Researcher: The target is a thioredoxin-like fold domain-containing protein from Sphingobacterium.

Target sequence: MVFSESLPRKGEIMLVFYDPGCSHCQELAQEISTNLNKFTDTSIYFICMQDKAHIKGFINMFGKSLSGQPNVSFWRDPGTEFFEKFLPDNYPATYFYDAASRTLIRSLQGESTISAMF

Starting nanobody, numbered sequentially: QVKLEESGGGLVQAGGSLRLSCAASERISDYFAFAWFRQAPGAEREFVAVIGWFNGITYYADSVKGRFTISRDNAKVTVYLQMNNLKREDTAVYFCAVDEFDIITTSEEDYDYWGQGTQVTVSS

Backbone model:
Amino acid sequence: MVFSESLPRKGEIMLVFYDPGCSHCQELAQEISTNLNKFTDTSIYFICMQDKAHIKGFINMFGKSLSGQPNVSFWRDPGTEFFEKFLPDNYPATYFYDAASRTLIRSLQGESTISAMF
Amino acid sequence: QVKLEESGGGLVQAGGSLRLSCAASERISDYFAFAWFRQAPGAEREFVAVIGWFNGITYYADSVKGRFTISRDNAKVTVYLQMNNLKREDTAVYFCAVDEFDIITTSEEDYDYWGQGTQVTVSS
């Protein structure tokens, strides 16, 4: 379940559905990496359907600074947990929730810049 | 080369509690994940719980939510599974597993190192 008890109750929750081979996803990861100070109140969840080797490659090439951040996590979903519920059409698909209320604030698809997120 | 040793299994009455421990022989990296899986007789091994070592993020199988708690001790490189309100269907061999990269996953094929398992038997 996307909204388990372990998810934060403060700030925003940002779910990023991505594919490691997608150039916009790669650009978004790099944009977030260089602007981490703008996400201090946001818990960021990168969610990918591809296998672990592809995810590791993506992190090492485009998101290396993200893996050491306490507010960033990487998840593998083979399609039965998150993807069935969100059904994203265009990657990256980004969903923002208020953590306290667990309600959707906004969503973006195909967007690789952080300026569209504020 | 990482070895995982589970402990804390045993026989317990339904409604009771057990705490499993899994100690790693050494740290793999700064960013890894610990998981518990279980296998009942005649069944496929199934996911129970996972914790990301660095960030402490947890995820649970639906069958154990609210009853099981996964936790960690950074100093001992040890993960725990607190199992409360145990049911007969919780009877299984419980395995500790480690993913050498901090990726939260429920798929057993993503875990690099495995313990030998500890038996949990729940009687009525």

Modeller: All structures and binding effects here are predicted; none come from measurements.

Researcher: Would the binder bind better or worse after Y59H+I104S?

Modeller: Worse, by prediction, so the starting design remains the incumbent, our best so far. In CDR2, Y59 lies against the target's W75 and hydrogen-bonds to its E81; the shorter histidine keeps only W75. In CDR3, serine preserves position 104's backbone hydrogen bonds to the target's F74 and R76, but offers W75 less hydrophobic surface. Either swap could be responsible.

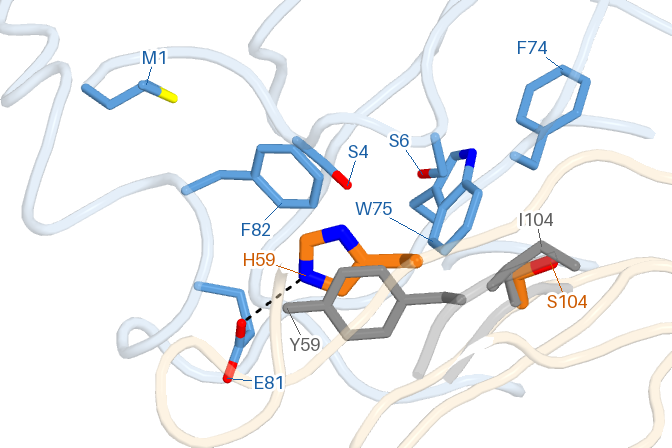
Y59H and I104S near the target's F74, W75 and E81, with old side chains gray, new ones orange and target residues blue. Each close-up shows one of several predicted models, with close polar atoms joined by dashes; the text goes by what most predictions agree on, which may be fewer bonds.

Researcher: How does I57V+E100R affect recognition of the target?

Modeller: Predicted recognition is essentially the same, and the incumbent stays. The smaller valine in CDR2 still touches the target's W75 and adds its Y45. Position 100 in CDR3 makes no lasting contact as glutamate or arginine, which may be why the charge reversal is tolerated.

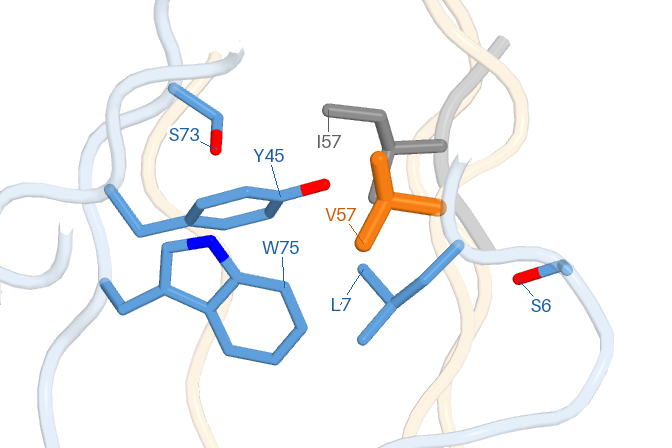
I57V beside the target's Y45, S73 and W75.

Researcher: Is binding lower or higher after N55D+I104L?

Modeller: Higher in the prediction, making this the new incumbent. In CDR2, N55 touches the target's P70 and hydrogen-bonds to its V72 backbone, whereas aspartate makes no stable contact. Leucine keeps position 104's backbone bonds and its contact with the target's W75. Elsewhere, the binder's V50 meets W75 as I57 and I103 leave it, and its T105 bonds to the target's R76 backbone. This rearrangement may help, but neither swap can claim the credit alone.

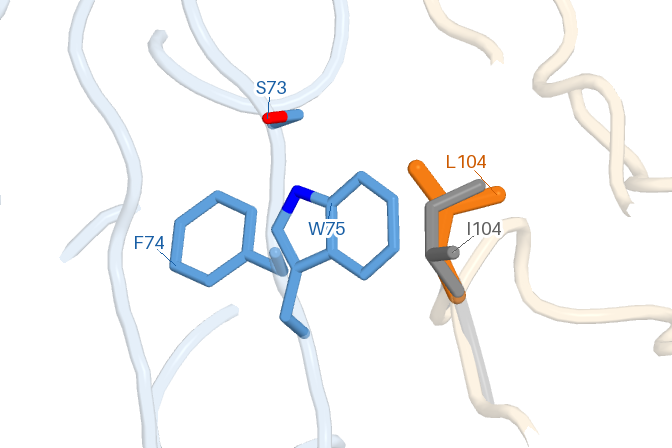
I104L beside the target's S73, F74 and W75.

Researcher: Would F54V+L104F outcompete the incumbent for the target?

Modeller: No, it is expected to lose. F54 in CDR2 covers the target's G68, Q69 and P70 loop, which valine fails to engage. Phenylalanine at 104 keeps the backbone bonds and adds the target's S73, but the binder's V50 and I57 lose their contacts with that strand. The cost could come from the uncovered loop, crowding at the strand, or both.

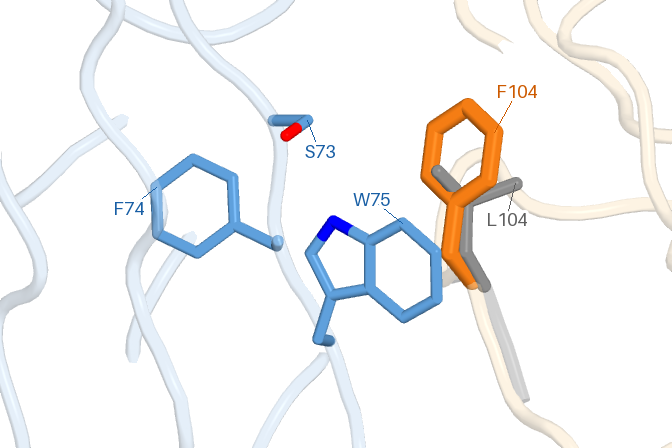
L104F against the target's S73, F74 and W75.

Researcher: Does D99Q tend to improve or spoil binding?

Modeller: It is predicted to spoil it badly. D99 in CDR3 forms a salt bridge with K52 on the target's helix, and the longer, neutral glutamine finds no lasting partner. The binder's Y31, in CDR1, and F54 also lose contacts with the target's loop around G68, suggesting that the disturbance spreads.

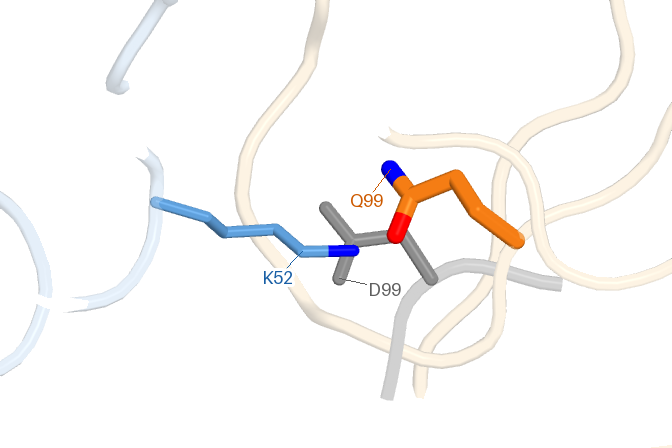
D99Q near the target's K52.

Researcher: Imagine the incumbent with only F101L+D112N changed. How would its affinity compare?

Modeller: Its computed affinity is far lower. In CDR3, F101 rests on the target's K56, while leucine shifts to K52. D112 has a salt bridge to that same K52, which asparagine only grazes. Losing either the aromatic ring or the charge could weaken the hold on this helix.

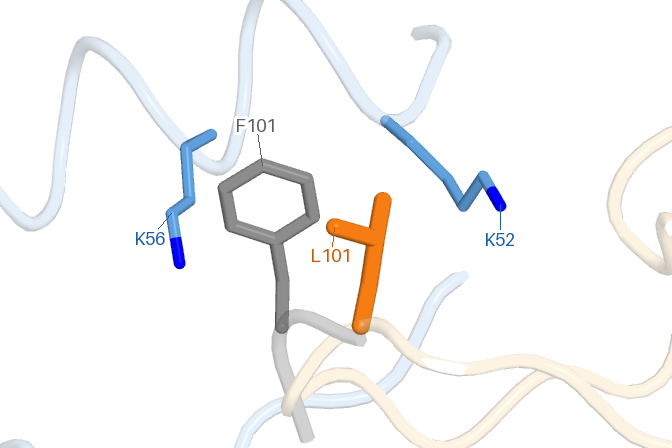
F101L beside the target's K52 and K56.

Researcher: Would the binder do better or worse with Y59K?

Modeller: Much worse, according to the prediction. Tyrosine touches the target's S4 and W75 and hydrogen-bonds to its E81. Lysine keeps W75 and makes a salt bridge to E81, but the binder's V50 and I57 come off the target's strand. An exposed ion pair seems a poor substitute for the ring's broad surface.

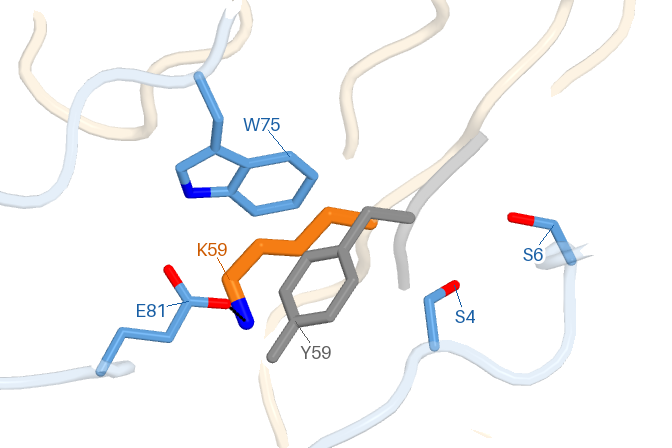
Y59K among the target's S4, S6, W75 and E81.

Researcher: What does G52L+F54S do to recognition?

Modeller: Predicted recognition suffers greatly. The binder's position 52, in CDR2, has no persistent contact as glycine or leucine, while serine at 54 gives up the target's G68 to P70 loop. Added bulk at 52 might also distort CDR2, but this pair cannot separate the two effects.

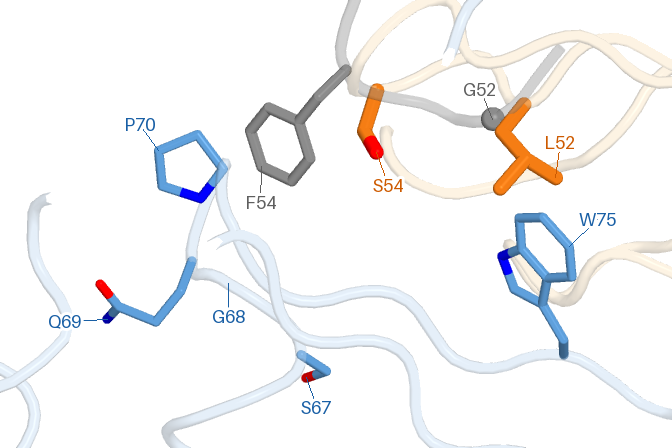
G52L and F54S with the target's S67 to P70 loop and W75.

Researcher: Is binding lower or higher after E100D+L104I?

Modeller: Predicted binding is higher, and this becomes the incumbent. Where E100 has no regular partner, the shorter aspartate forms a salt bridge with the target's K52. Position 104 returns to isoleucine, keeping its backbone bonds and its contact with the target's W75. A better-placed charge is a plausible explanation, though the swaps come together.

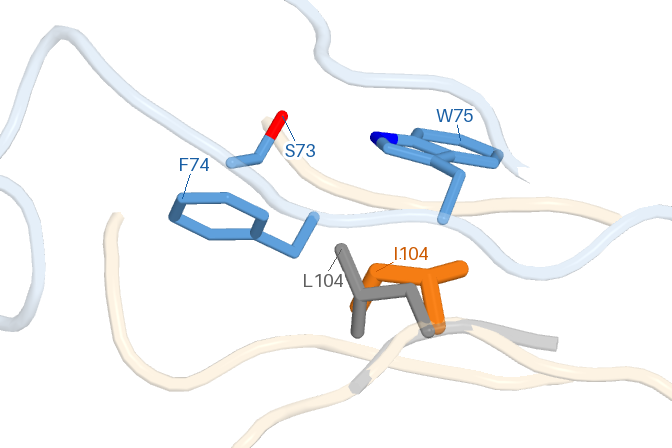
L104I beside the target's S73, F74 and W75.

Researcher: Would the D99N variant outcompete this incumbent?

Modeller: Yes, it is expected to, and it takes over. Asparagine replaces the salt bridge to the target's K52 with a hydrogen bond and close packing. Unlike glutamine, it keeps aspartate's length. With the binder's D100 now also engaging K52, a neutral neighbour may ease repulsion among the acids, so the benefit could depend on that background.

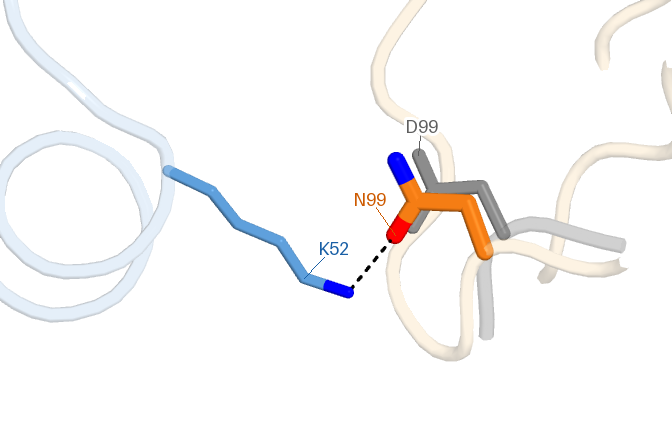
D99N next to the target's K52.

Researcher: Does I103L improve binding or spoil it?

Modeller: It spoils it severely in the prediction. I103 in CDR3 sits against I55 on the target's helix. Leucine keeps that contact and spreads to the target's K52, F74, W75 and R76, while the binder's N99 stops packing against K52. Touching more need not mean fitting better: isoleucine's branching near the backbone may suit this space between helix and strand.

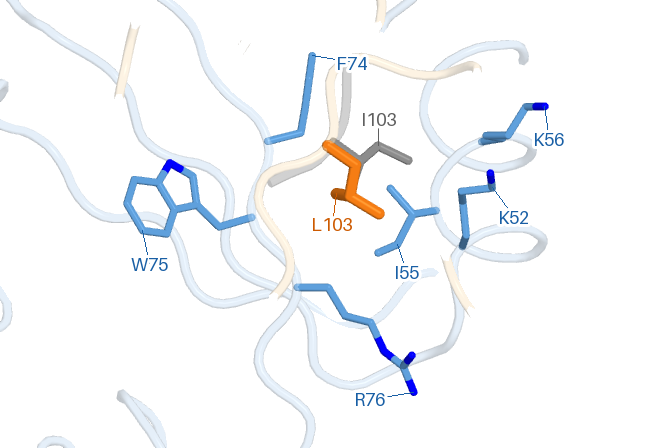
I103L among the target's K52, I55, K56, F74, W75 and R76.

Researcher: Suppose the only change is S107A. How would affinity compare?

Modeller: Modelled affinity is much lower. S107 in CDR3 just brushes the target's R76 and P78, and alanine settles against both. Farther away, the binder's Y31 and F54 lose contacts at the target's S67 and G68. The local contacts don't explain the drop; perhaps the hydroxyl helps shape CDR3.

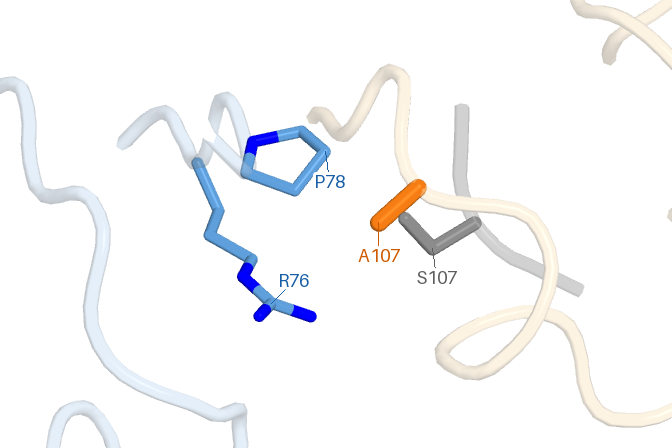
S107A beside the target's R76 and P78.

Researcher: On the current incumbent, would G52L+F54S bind better or worse?

Modeller: Far worse again, by prediction. Serine abandons F54's contacts with the target's G68 to P70 loop. Leucine, replacing a glycine with no contacts, only skims the target's S73, and the binder's I57 loses that residue. The revised CDR3 does not appear to compensate.

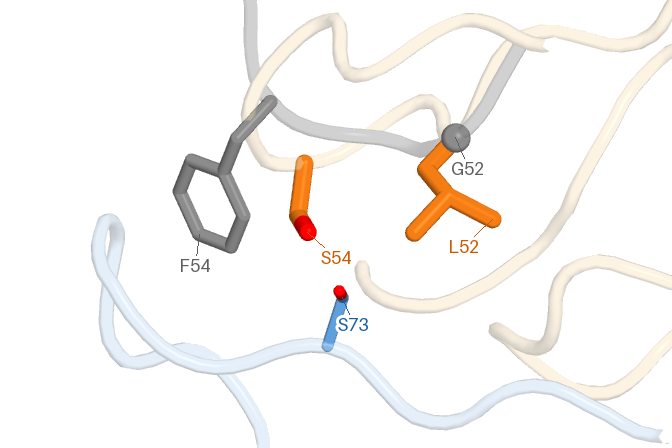
G52L and F54S near the target's S73, with the old binder laid onto the new pose.

Researcher: How is recognition affected by D55S+I103L?

Modeller: It is predicted to suffer. Neither aspartate nor serine at 55 holds on to the target. Leucine again spreads from the target's I55 over its neighbours, and the binder's N99 loses its hydrogen bond to K52. The drop is milder than with I103L alone, for reasons the contacts leave unclear.

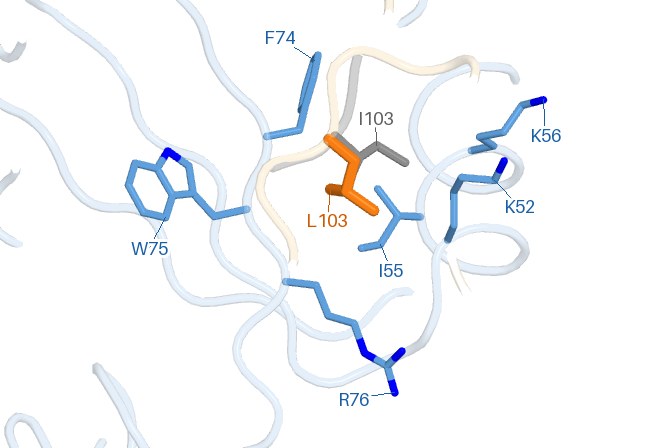
I103L with the target's K52, I55, K56 and F74 to R76.

Researcher: Is binding lower or higher with G52L alone?

Modeller: Far lower in the prediction. Leucine adds only a glancing touch on the target's S73, and the binder's F54 slips off the target's Q69 and P70. So this swap is damaging even with the phenylalanine present. Glycine probably provides the room or backbone freedom CDR2 needs to position that ring.

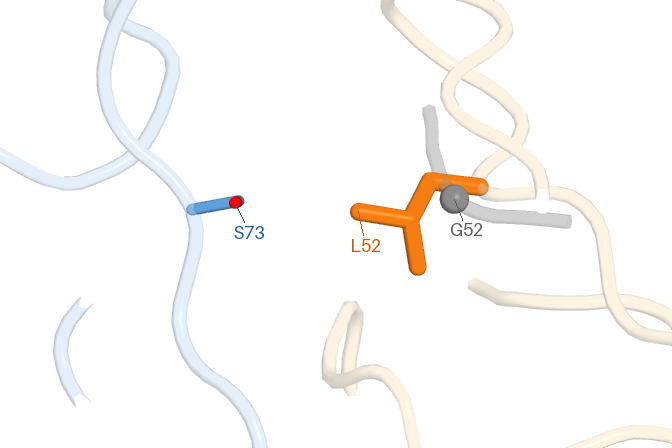
G52L near the target's S73.

Researcher: Would D55S by itself outcompete the incumbent?

Modeller: No, it is expected to lose. Neither side chain has a lasting target contact, although the binder's D110 stops packing against the target's R76. Direct contacts don't account for this; aspartate may act through loop shape or longer-range electrostatics.

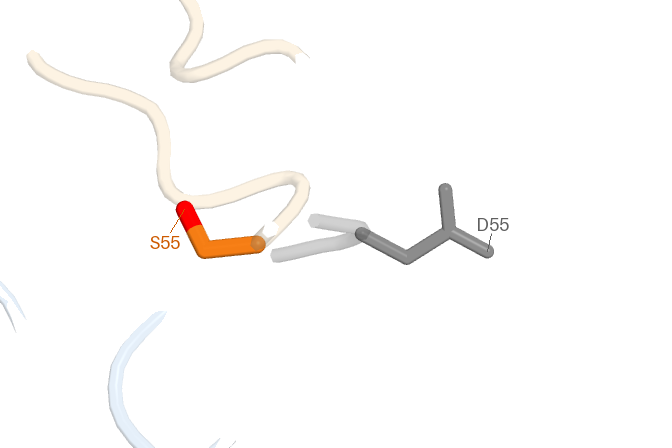
D55S, with the old binder laid onto the new pose and no target residue close enough to draw.

Researcher: Does D100Q+D110W tend to improve or spoil binding?

Modeller: It is predicted to spoil it badly, and the variant has no reliable pose from which to read new contacts. In the incumbent's CDR3, D100 forms salt bridges with the target's K52 and K56, while D110 forms one with R76 and makes a backbone hydrogen bond to K52. Removing both charges and adding a bulky ring plausibly disrupts this basic patch's pairing with the binder.

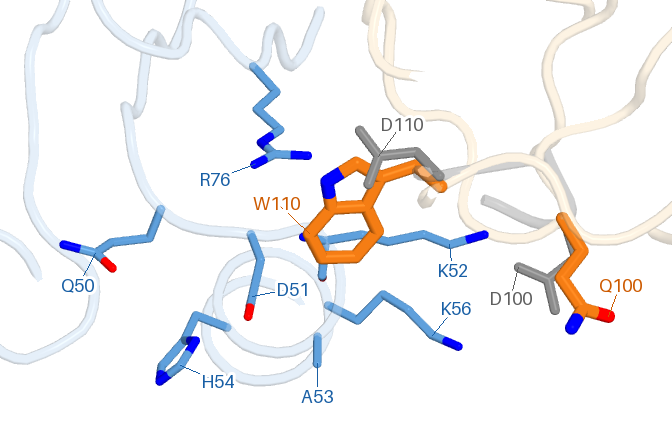
D100Q and D110W near the target's K52, K56 and R76, with the variant laid onto the incumbent's pose.

Researcher: Which design is best overall?

Modeller: The one carrying N55D+D99N+E100D, with isoleucine restored at 104. It is predicted to bind far better than the start, with a confidently modelled interface.

Final sequence: QVKLEESGGGLVQAGGSLRLSCAASERISDYFAFAWFRQAPGAEREFVAVIGWFDGITYYADSVKGRFTISRDNAKVTVYLQMNNLKREDTAVYFCAVNDFDIITTSEEDYDYWGQGTQVTVSS

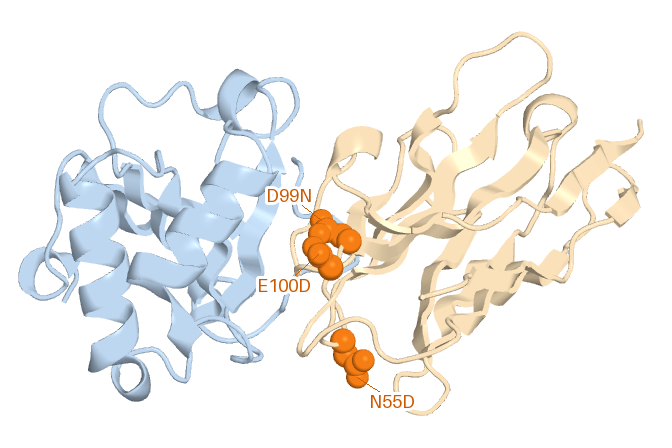
The final complex, with the target pale blue, the binder pale orange and side chains that differ from the start as orange spheres.

Researcher: What does this target want from a binder?

Modeller: The predictions favor short acidic side chains around the target's K52, K56 and R76. The binder supplies D100, D110 and D112, with the longer E109 also reaching R76. Beside D100, position 99 does best as a short, neutral asparagine.

They also favor well-fitted hydrophobic groups. The binder's F101 lies on the target's K56 and I59, and its I103 on I55. Isoleucine or leucine at 104 meets the target's W75 while pairing backbones with that strand. The binder's Y31 and F54 cover the target's S67 to P70 loop, and its Y59 combines a ring against W75 with a hydrogen bond to E81.

Keep the binder's G52, D55 and S107 too, although they make little direct contact. The predictions argue against leucine at 52 or 103, glutamine at 99 and lysine at 59, and, less certainly because those swaps come in pairs, against shrinking F54 or F101 or stripping the acids at 100, 110 and 112.